# Pairing a minibinder with the strands of nuclear receptor 2C2-associated protein

This site on nuclear receptor 2C2-associated protein is largely β-strand, which poses a particular chemical problem. A binder has to line up its backbone amides and carbonyls with the target's, replacing their hydrogen bonds to water, while fitting its side chains among a mixture of charged, polar and hydrophobic neighbors.

Target sequence: MASQLICSETQSRVSSVLNRDVKQFGKKFMFDCNEETCWNSDQGDCQWVLLEFPRSVKVSVVKLQFQGGFSAKTCRLEGCCKDGDFTELSQFYPEDNNCLQISSLKLKILFENSTDFFGRIIVYSLDLLGEKTS

Starting 70-residue minibinder: GRYRLEPTFRLPGTNGIEVIITGIYVFEHPPPRETVTVRVTDANGEEVEFTFEYRFNEETDEYELVRERQ

Backbone model:
Amino acid sequence: MASQLICSETQSRVSSVLNRDVKQFGKKFMFDCNEETCWNSDQGDCQWVLLEFPRSVKVSVVKLQFQGGFSAKTCRLEGCCKDGDFTELSQFYPEDNNCLQISSLKLKILFENSTDFFGRIIVYSLDLLGEKTS
Amino acid sequence: GRYRLEPTFRLPGTNGIEVIITGIYVFEHPPPRETVTVRVTDANGEEVEFTFEYRFNEETDEYELVRERQ
């Protein structure tokens, strides 16, 4: 039975924030259950959200709410089954997709080919449903 | 107004992870048709493209899905 996976213990990072203004455009606005607040990225070819869970999870549903005109035409879902250090995070992206289907401790969502000419992404909410596996 | 377009699809070659994407569009004059294209990379590293076509229903002031293609 699927339940919400993102909780107060979940650590998050994002690729960028518009003008580095985290108070207005920061990552927390994807998780505050407020349809009027959002994460605004800065310019770039690839934007991403990284989530680190306190326990391994198995994702079954990904829900994303974008602002039209600032959405990704291409999304990639990558996961990591290991507690990683800095080096392992850089190595996980292409080879760790299979970890999302079984069990993942870290999840990365990459947003590519934004509909915005300068590559900005605007996300009102991100929800993950699934099962805690440990 | 503010309009929601909400395609839903499953990632091929995975354990059926469901992906729900909602686009929030702000139109003063909503176009009669709108198309949303979503491209994702599956577990094998291959790109899969989905196209969703919507039509504006003036009676409900909402977009309705009329066609989807993979």

Every interface here comes from a model, and every effect on binding is computed from it rather than measured.

At the start, binder strand 2 pairs with the target stretch from S60 to G68 through the backbones of E18, T22, I20 and I24. On binder strand 3, R39 pairs with target K73 and C75. A binder loop rests L11 against target L77, and T14, N15 and I17 against target Q101, while R2 and R4 on strand 1 reach target E35. All edits are in the binder, and each mutant is compared with the working design, the best one so far.

## Strand 2 and its neighbors

I24Q with V38Q is predicted to be unfavorable for binding. Binder I24 lies against target Q65 and Y124 while its backbone bonds to F66 and G68, and binder V38 only grazes target K73. The mutant cannot be placed reliably, so its contacts are unknown. Trading two β-branched hydrophobic residues for flexible, polar glutamines may weaken the strands.

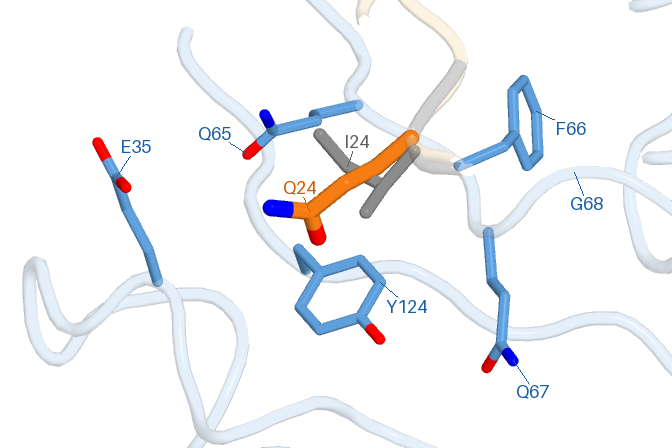
I24Q near target Q65, F66, G68 and Y124, with the old side chain in gray, the new one in orange and target residues in blue. Only one of the repeated predictions is pictured each time, with dashes for its possible hydrogen bonds; the text counts only contacts that most of the models share.

I20S, I24W and A43L together likely make a poorer binder than the working design. Binder I20 normally leans on target K63, and binder A43 skims target N97, N98 and Q101. No dependable pose emerges. Serine may support the strand less well, or tryptophan may be too bulky beside target Q65 and Y124, but the effects cannot be separated.

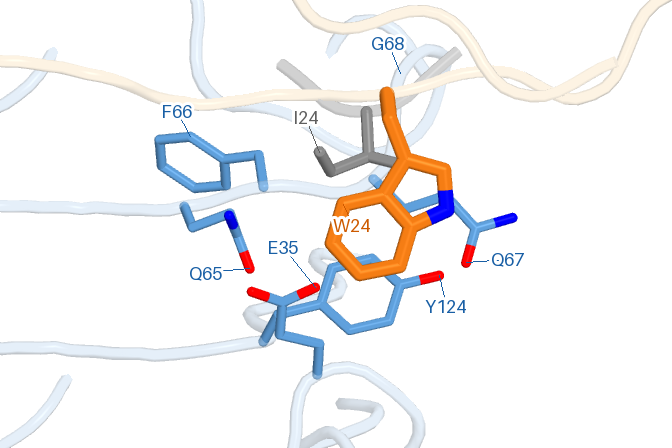
I24W laid onto the earlier design's pose, beside target Q65, F66 and Y124.

If L11A and E18D are introduced, the prediction is impaired binding. Alanine removes most of the side chain that meets target L77. Aspartate, a poorer strand former than glutamate, enters where the binder pairs with target S60 and V62. Either could matter, though the modelled complex is too uncertain to show which.

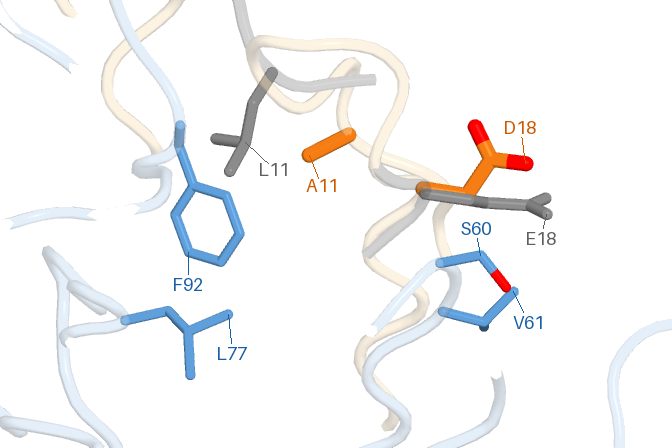
E18D and L11A with target S60, V61, L77 and F92.

The combination of I20V, T22I and V40S is computed to be unfavorable. Binder I20 and T22 lie mid-strand, against target K63 and Q65 respectively, while V40 brushes target C75. Again the mutant has no trustworthy placement, so contacts cannot explain the result. The starting sequence remains the working design.

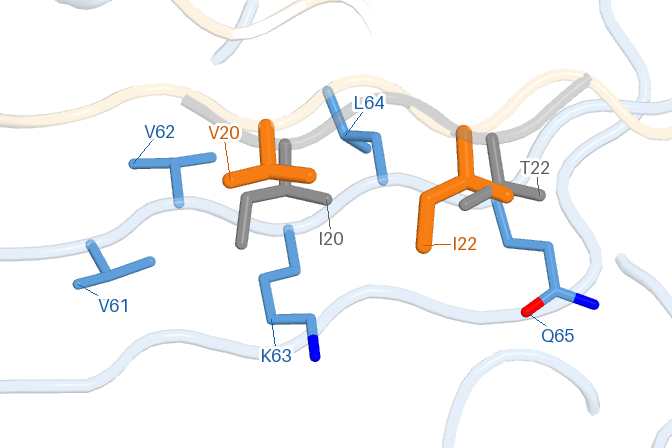
T22I and I20V along target V61, V62, K63, L64 and Q65.

G23E likely gives a far better binder than the working design. Glycine hardly reaches target F66, whereas glutamate hydrogen-bonds to target S71. The pose shifts: binder I20 gains packing on target V61, binder R39 loses its pairing with target K73 and C75, and binder T41 pairs with K73 instead. The gain comes despite binder E6 approaching the like charge of target E35. Plausibly the new hydrogen bond helps, as does removing a flexible glycine from a strand. G23E is carried forward.

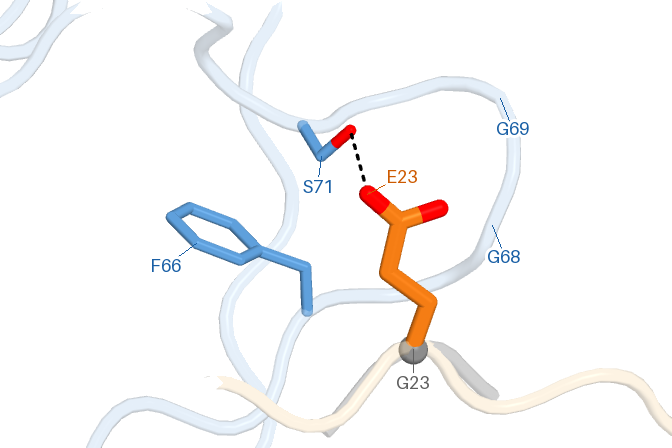
G23E among target F66, G68, G69 and S71.

## Across the binder's sheet

If A43E is introduced, essentially no change in binding is expected. In the current pose, binder A43 rests on target Y93 and P94, while glutamate holds no lasting contact. That small patch of packing appears to contribute little, and the working design keeps alanine.

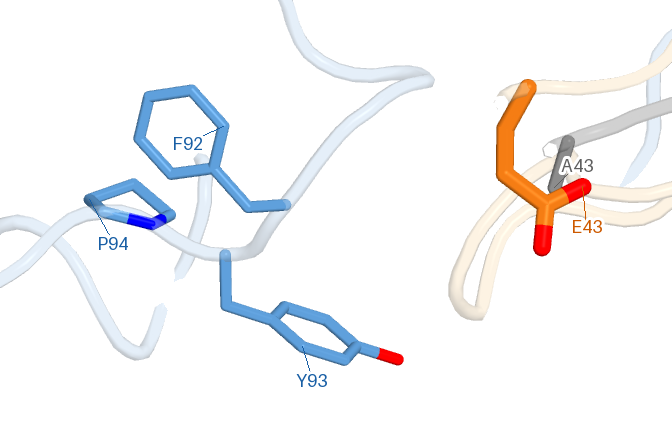
A43E near target F92, Y93 and P94.

P7A, I20T and T41V together are predicted to be favorable. Binder T20 keeps the backbone bonds to target V62 and L64 but gives up packing on V61 and K63. Binder V41 loses threonine's bonds to target K73 and T74, and position 7 has no stable contact either way.

As the pose shifts, binder R2 bonds to the backbone of target E35, R4 bonds to target Q65, L11 settles on target L77, and E6 leaves the vicinity of target E35. The benefit may lie in this overall reseating. All three edits are kept.

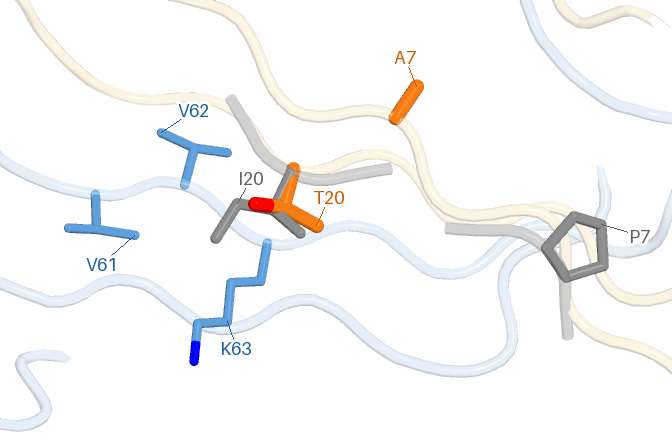
I20T and P7A, with target V61, V62 and K63.

F9L with V40L likely yields a better binder than the working design. Neither position changes its own contacts: residue 9 has no steady partner, and residue 40 still just grazes target C75. Elsewhere, binder I17, V19 and I21 gain packing on target L100, V62 and L64, respectively. The leucines may adjust the binder's internal packing so that these hydrophobic groups meet. Both edits join the working design.

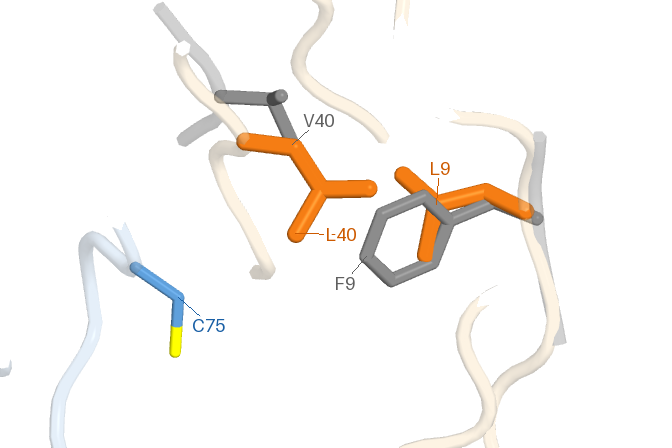
V40L and F9L, with target C75.

If T20V and T37D are introduced, the computed verdict is a large impairment. Binder V20 retains the backbone pairing and adds packing on target K63, while D37 loses a faint touch on target K73. The pose moves, separating binder R4 from target Q65 and binder L11 from target L77. The missing hydroxyl or the aspartate in strand 3 could be responsible.

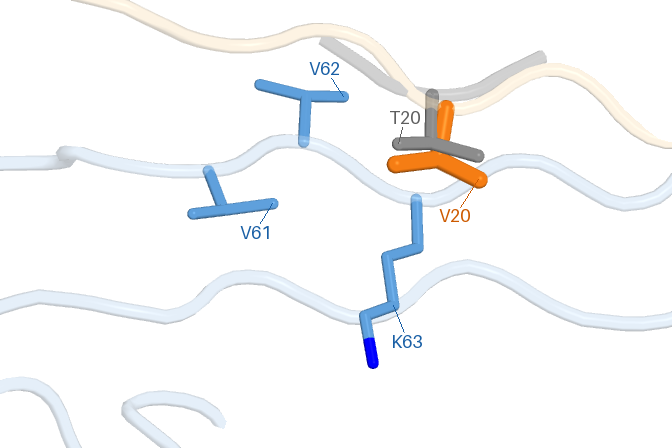
T20V beside target V61, V62 and K63.

## The loops and strand 1

L11W, T14N and V38Y together are predicted to be strongly unfavorable. Binder W11 loses leucine's contact with target L77, N14 leaves target Q101 and merely skims P94, and Y38 finds no consistent partner. In the shifted pose, binder V19 also comes off target V62. The aromatic rings may be too large for the earlier arrangement.

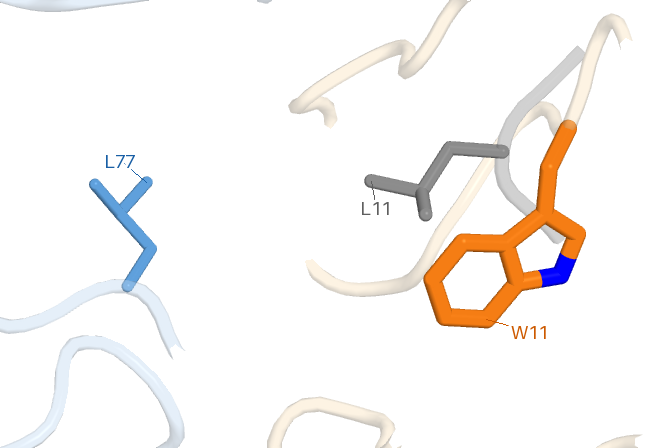
L11W with target L77.

E28D likely leaves the binder on par with the working design. Neither acid makes a persistent contact with the target from this loop, so shortening the side chain while keeping its charge plausibly changes little. E28 stays.

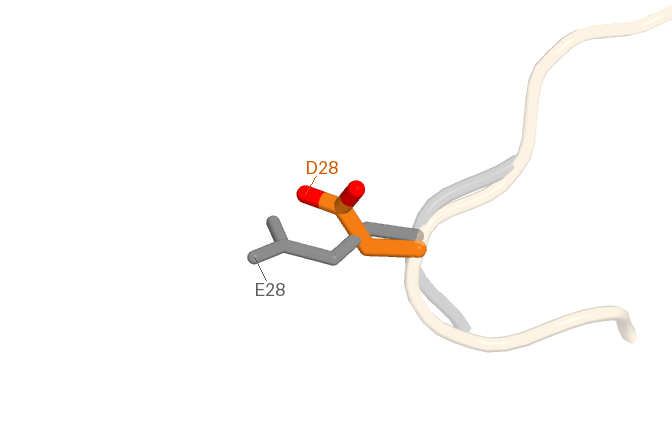
E28D, with no target residue close enough to be drawn.

If A7P is introduced, binding is expected to suffer. Neither residue holds a target contact, yet the pose shifts, and binder R2, R4 and L11 lose their respective contacts with target E35, Q65 and L77. Binder L11 and V19 now meet target Y93 and F92. This reversal isolates one of the earlier edits and supports alanine here. Proline lacks a backbone NH and may distort strand 1.

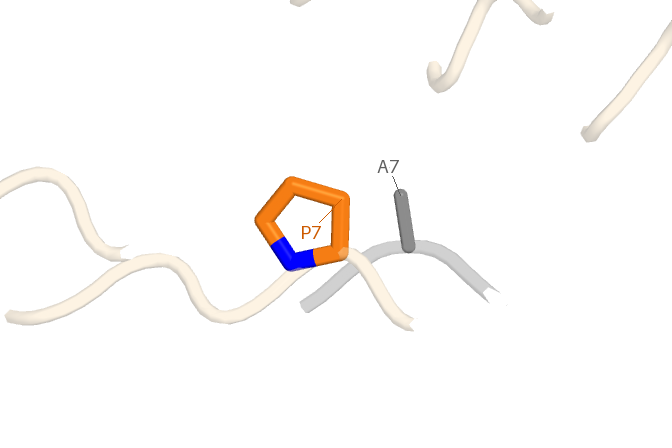
A7P, with the old binder laid onto the new pose and no target residue near enough to draw.

## Strand 3 and the adjoining strand 2 contacts

L11Y, Y25H and R39G together are modelled as strongly unfavorable. In the working design, binder R39 again pairs with target K73 and C75, and it both hydrogen-bonds to and lies against T74. Glycine retains only a glancing contact with target K73. Binder Y11 moves from target L77 to F92 and Y93, while H25 stays on target G68. A loosened strand 3 is a reasonable explanation, although the displaced loop may share the blame.

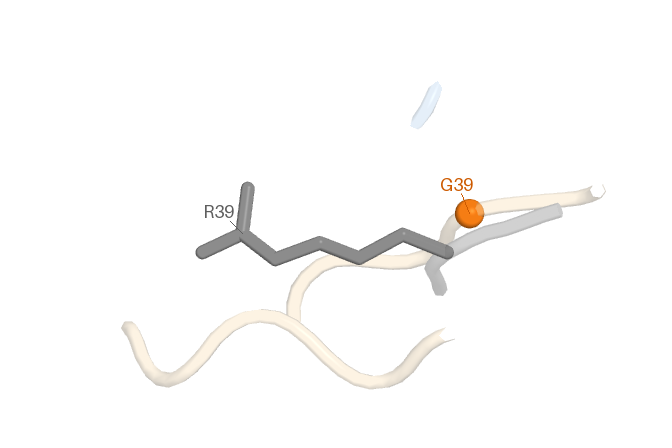
R39G, with the old binder laid onto the new pose and no target residue within drawing range.

V19I, V41L and A43E likely make a poorer binder than the working design. Binder L41 still touches target R76 but loses valine's backbone bonds to C75 and L77. Binder A43 by now bonds to target L77 and N97 and rests against E78, whereas glutamate only brushes P94 and N97. Binder I19 moves from target V62 to L77, which binder L11 vacates. A43E was neutral alone in an earlier pose, but that result need not carry over to this one.

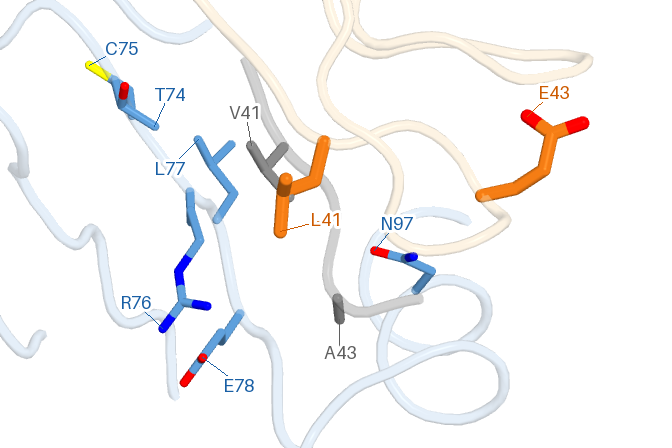
V41L and A43E near target C75, R76, L77, E78 and N97.

If V19T, R39K and V41I are introduced, the prediction is severe impairment. The binder adopts a different pose in which none of the three holds a steady contact. Their packing on target V62 and pairing with target K73, C75 and L77 disappear. Each edit looks conservative, yet together they seem to disturb both paired strands.

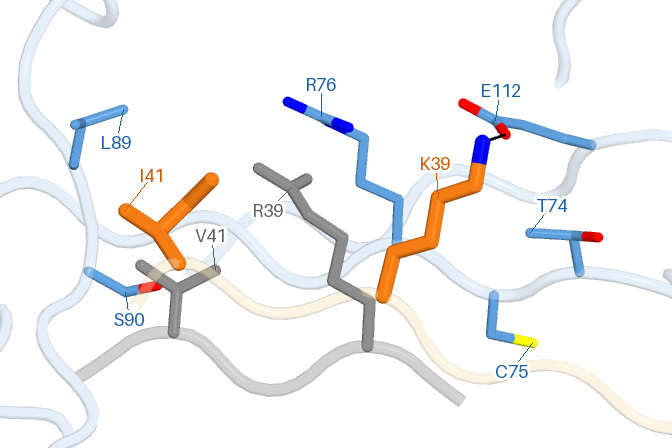
R39K and V41I, with the old binder laid onto the new pose, near target T74, C75 and R76.

N15L with V41D is predicted to be unfavorable. Binder L15 preserves the backbone bond to target Q101. Binder D41 leaves target C75 and L77 to pair with K73 and hydrogen-bond to T74 and N113, and binder L11 loses target L77. Aspartate finds polar partners, but apparently at the price of a less suitable strand alignment.

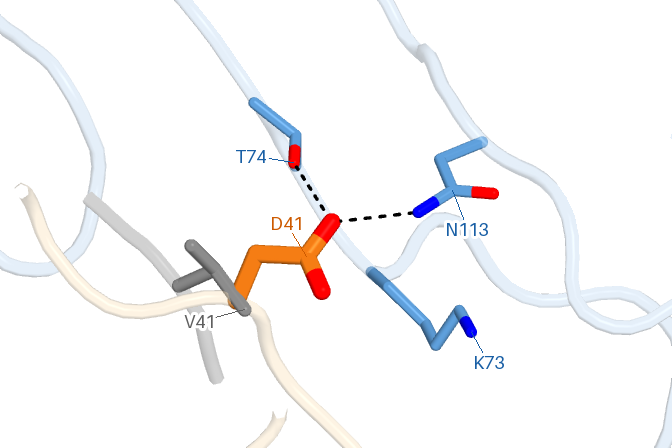
V41D, with the old binder laid onto the new pose, beside target K73, T74 and N113.

E18K, L40K and V41A likely produce a far poorer binder than the working design. Binder K18 keeps its pairing with target S60 and V62. Strand 3 slips, however: K40 bonds to the backbone of target A72 and lies against K73, and A41 replaces binder R39 as the backbone partner of target K73. Losing hydrophobic bulk at 41 and adding charge at 40 may encourage the slip.

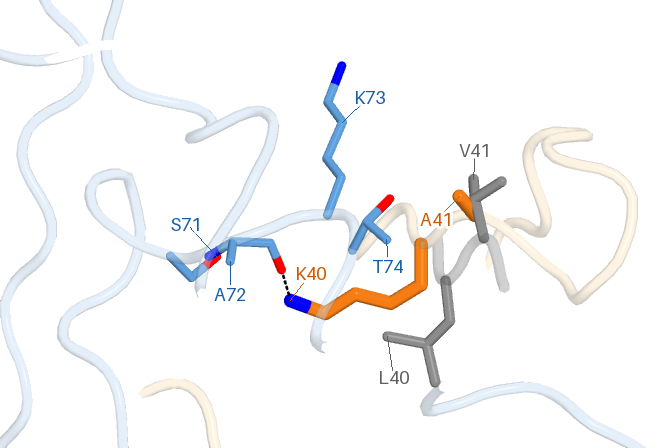
V41A and L40K, with the old binder laid onto the new pose, near target S71, A72, K73 and T74.

If E23F and V41I are introduced, a large loss of binding is expected. Binder F23 exchanges the hydrogen bond to target S71 for packing on L64, F66 and C75, but the pose is different and I41 has no stable partner. The new hydrophobic contacts apparently fail to repay what is lost. Both mutants containing V41I change pose, though neither tests it alone.

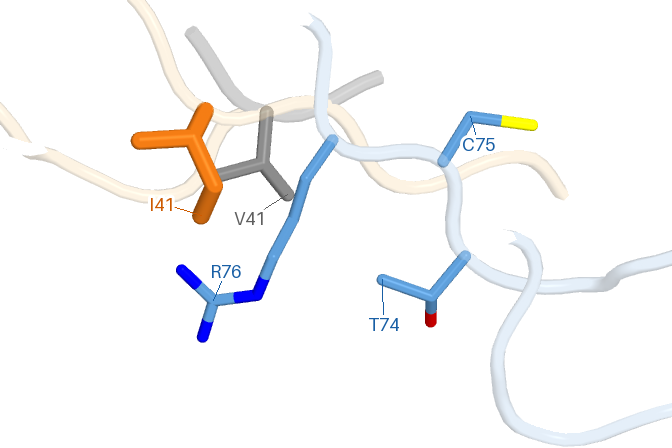
V41I beside target T74, C75 and R76.

Y25L is predicted to be neutral for binding. Leucine rests on target G68 just as tyrosine does, suggesting that this contact needs neither the aromatic ring nor its hydroxyl. The working design keeps Y25.

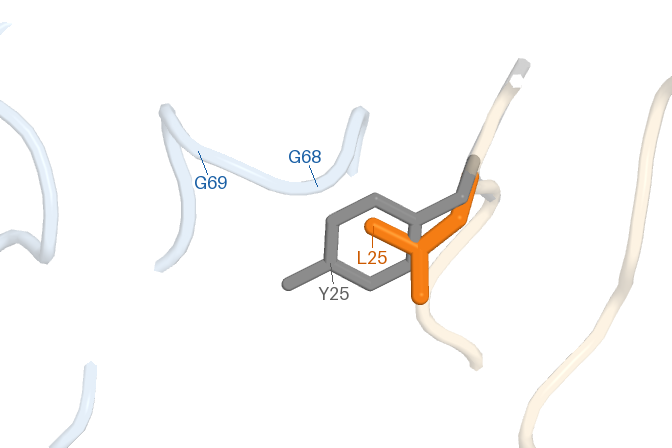
Y25L beside target G68 and G69.

## The whole interface

The best design carries P7A, F9L, I20T, G23E, V40L and T41V. It is predicted to bind far better than the start, and its interface is modelled with confidence.

Final sequence: GRYRLEATLRLPGTNGIEVTITEIYVFEHPPPRETVTVRLVDANGEEVEFTFEYRFNEETDEYELVRERQ

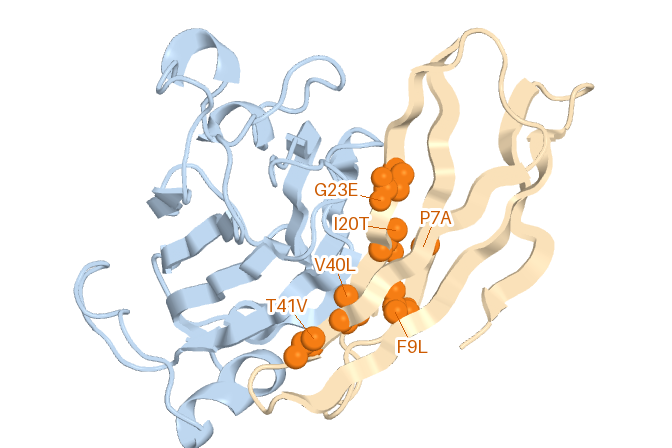
The final complex, with the target in pale blue, the binder in pale orange and side chains that differ from the start as orange spheres.

The predictions favor a binder that pairs with two target strands at once. Binder E18, T20, T22 and I24 follow the target backbone from S60 to G68, while binder R39, V41 and A43 follow target K73, C75 and L77. The clearest side-chain preference is glutamate over glycine at binder position 23, within hydrogen-bonding reach of target S71. Alanine over proline at position 7 also has support from a single edit.

Evidence from combined edits favors moderately sized aliphatic groups: binder L11 on target L77, I17 on target L100, V19 and I21 on target V62 and L64, and V41 against target R76, with leucines at 9 and 40 in support. It also favors threonine at 20, arginine at 39 beside target T74, and a pose that lets binder R4 reach target Q65. Binder position 25 tolerates leucine, and 28 tolerates aspartate.

The changes to avoid are proline in strand 1, glycine at 23 and, less certainly, glycine at 39, aromatic residues at 11 or 23, replacements for I24, charges at 40 or 41, and even close substitutes for V41. In these models, an added local contact seldom compensates for pulling the paired strands out of the final alignment.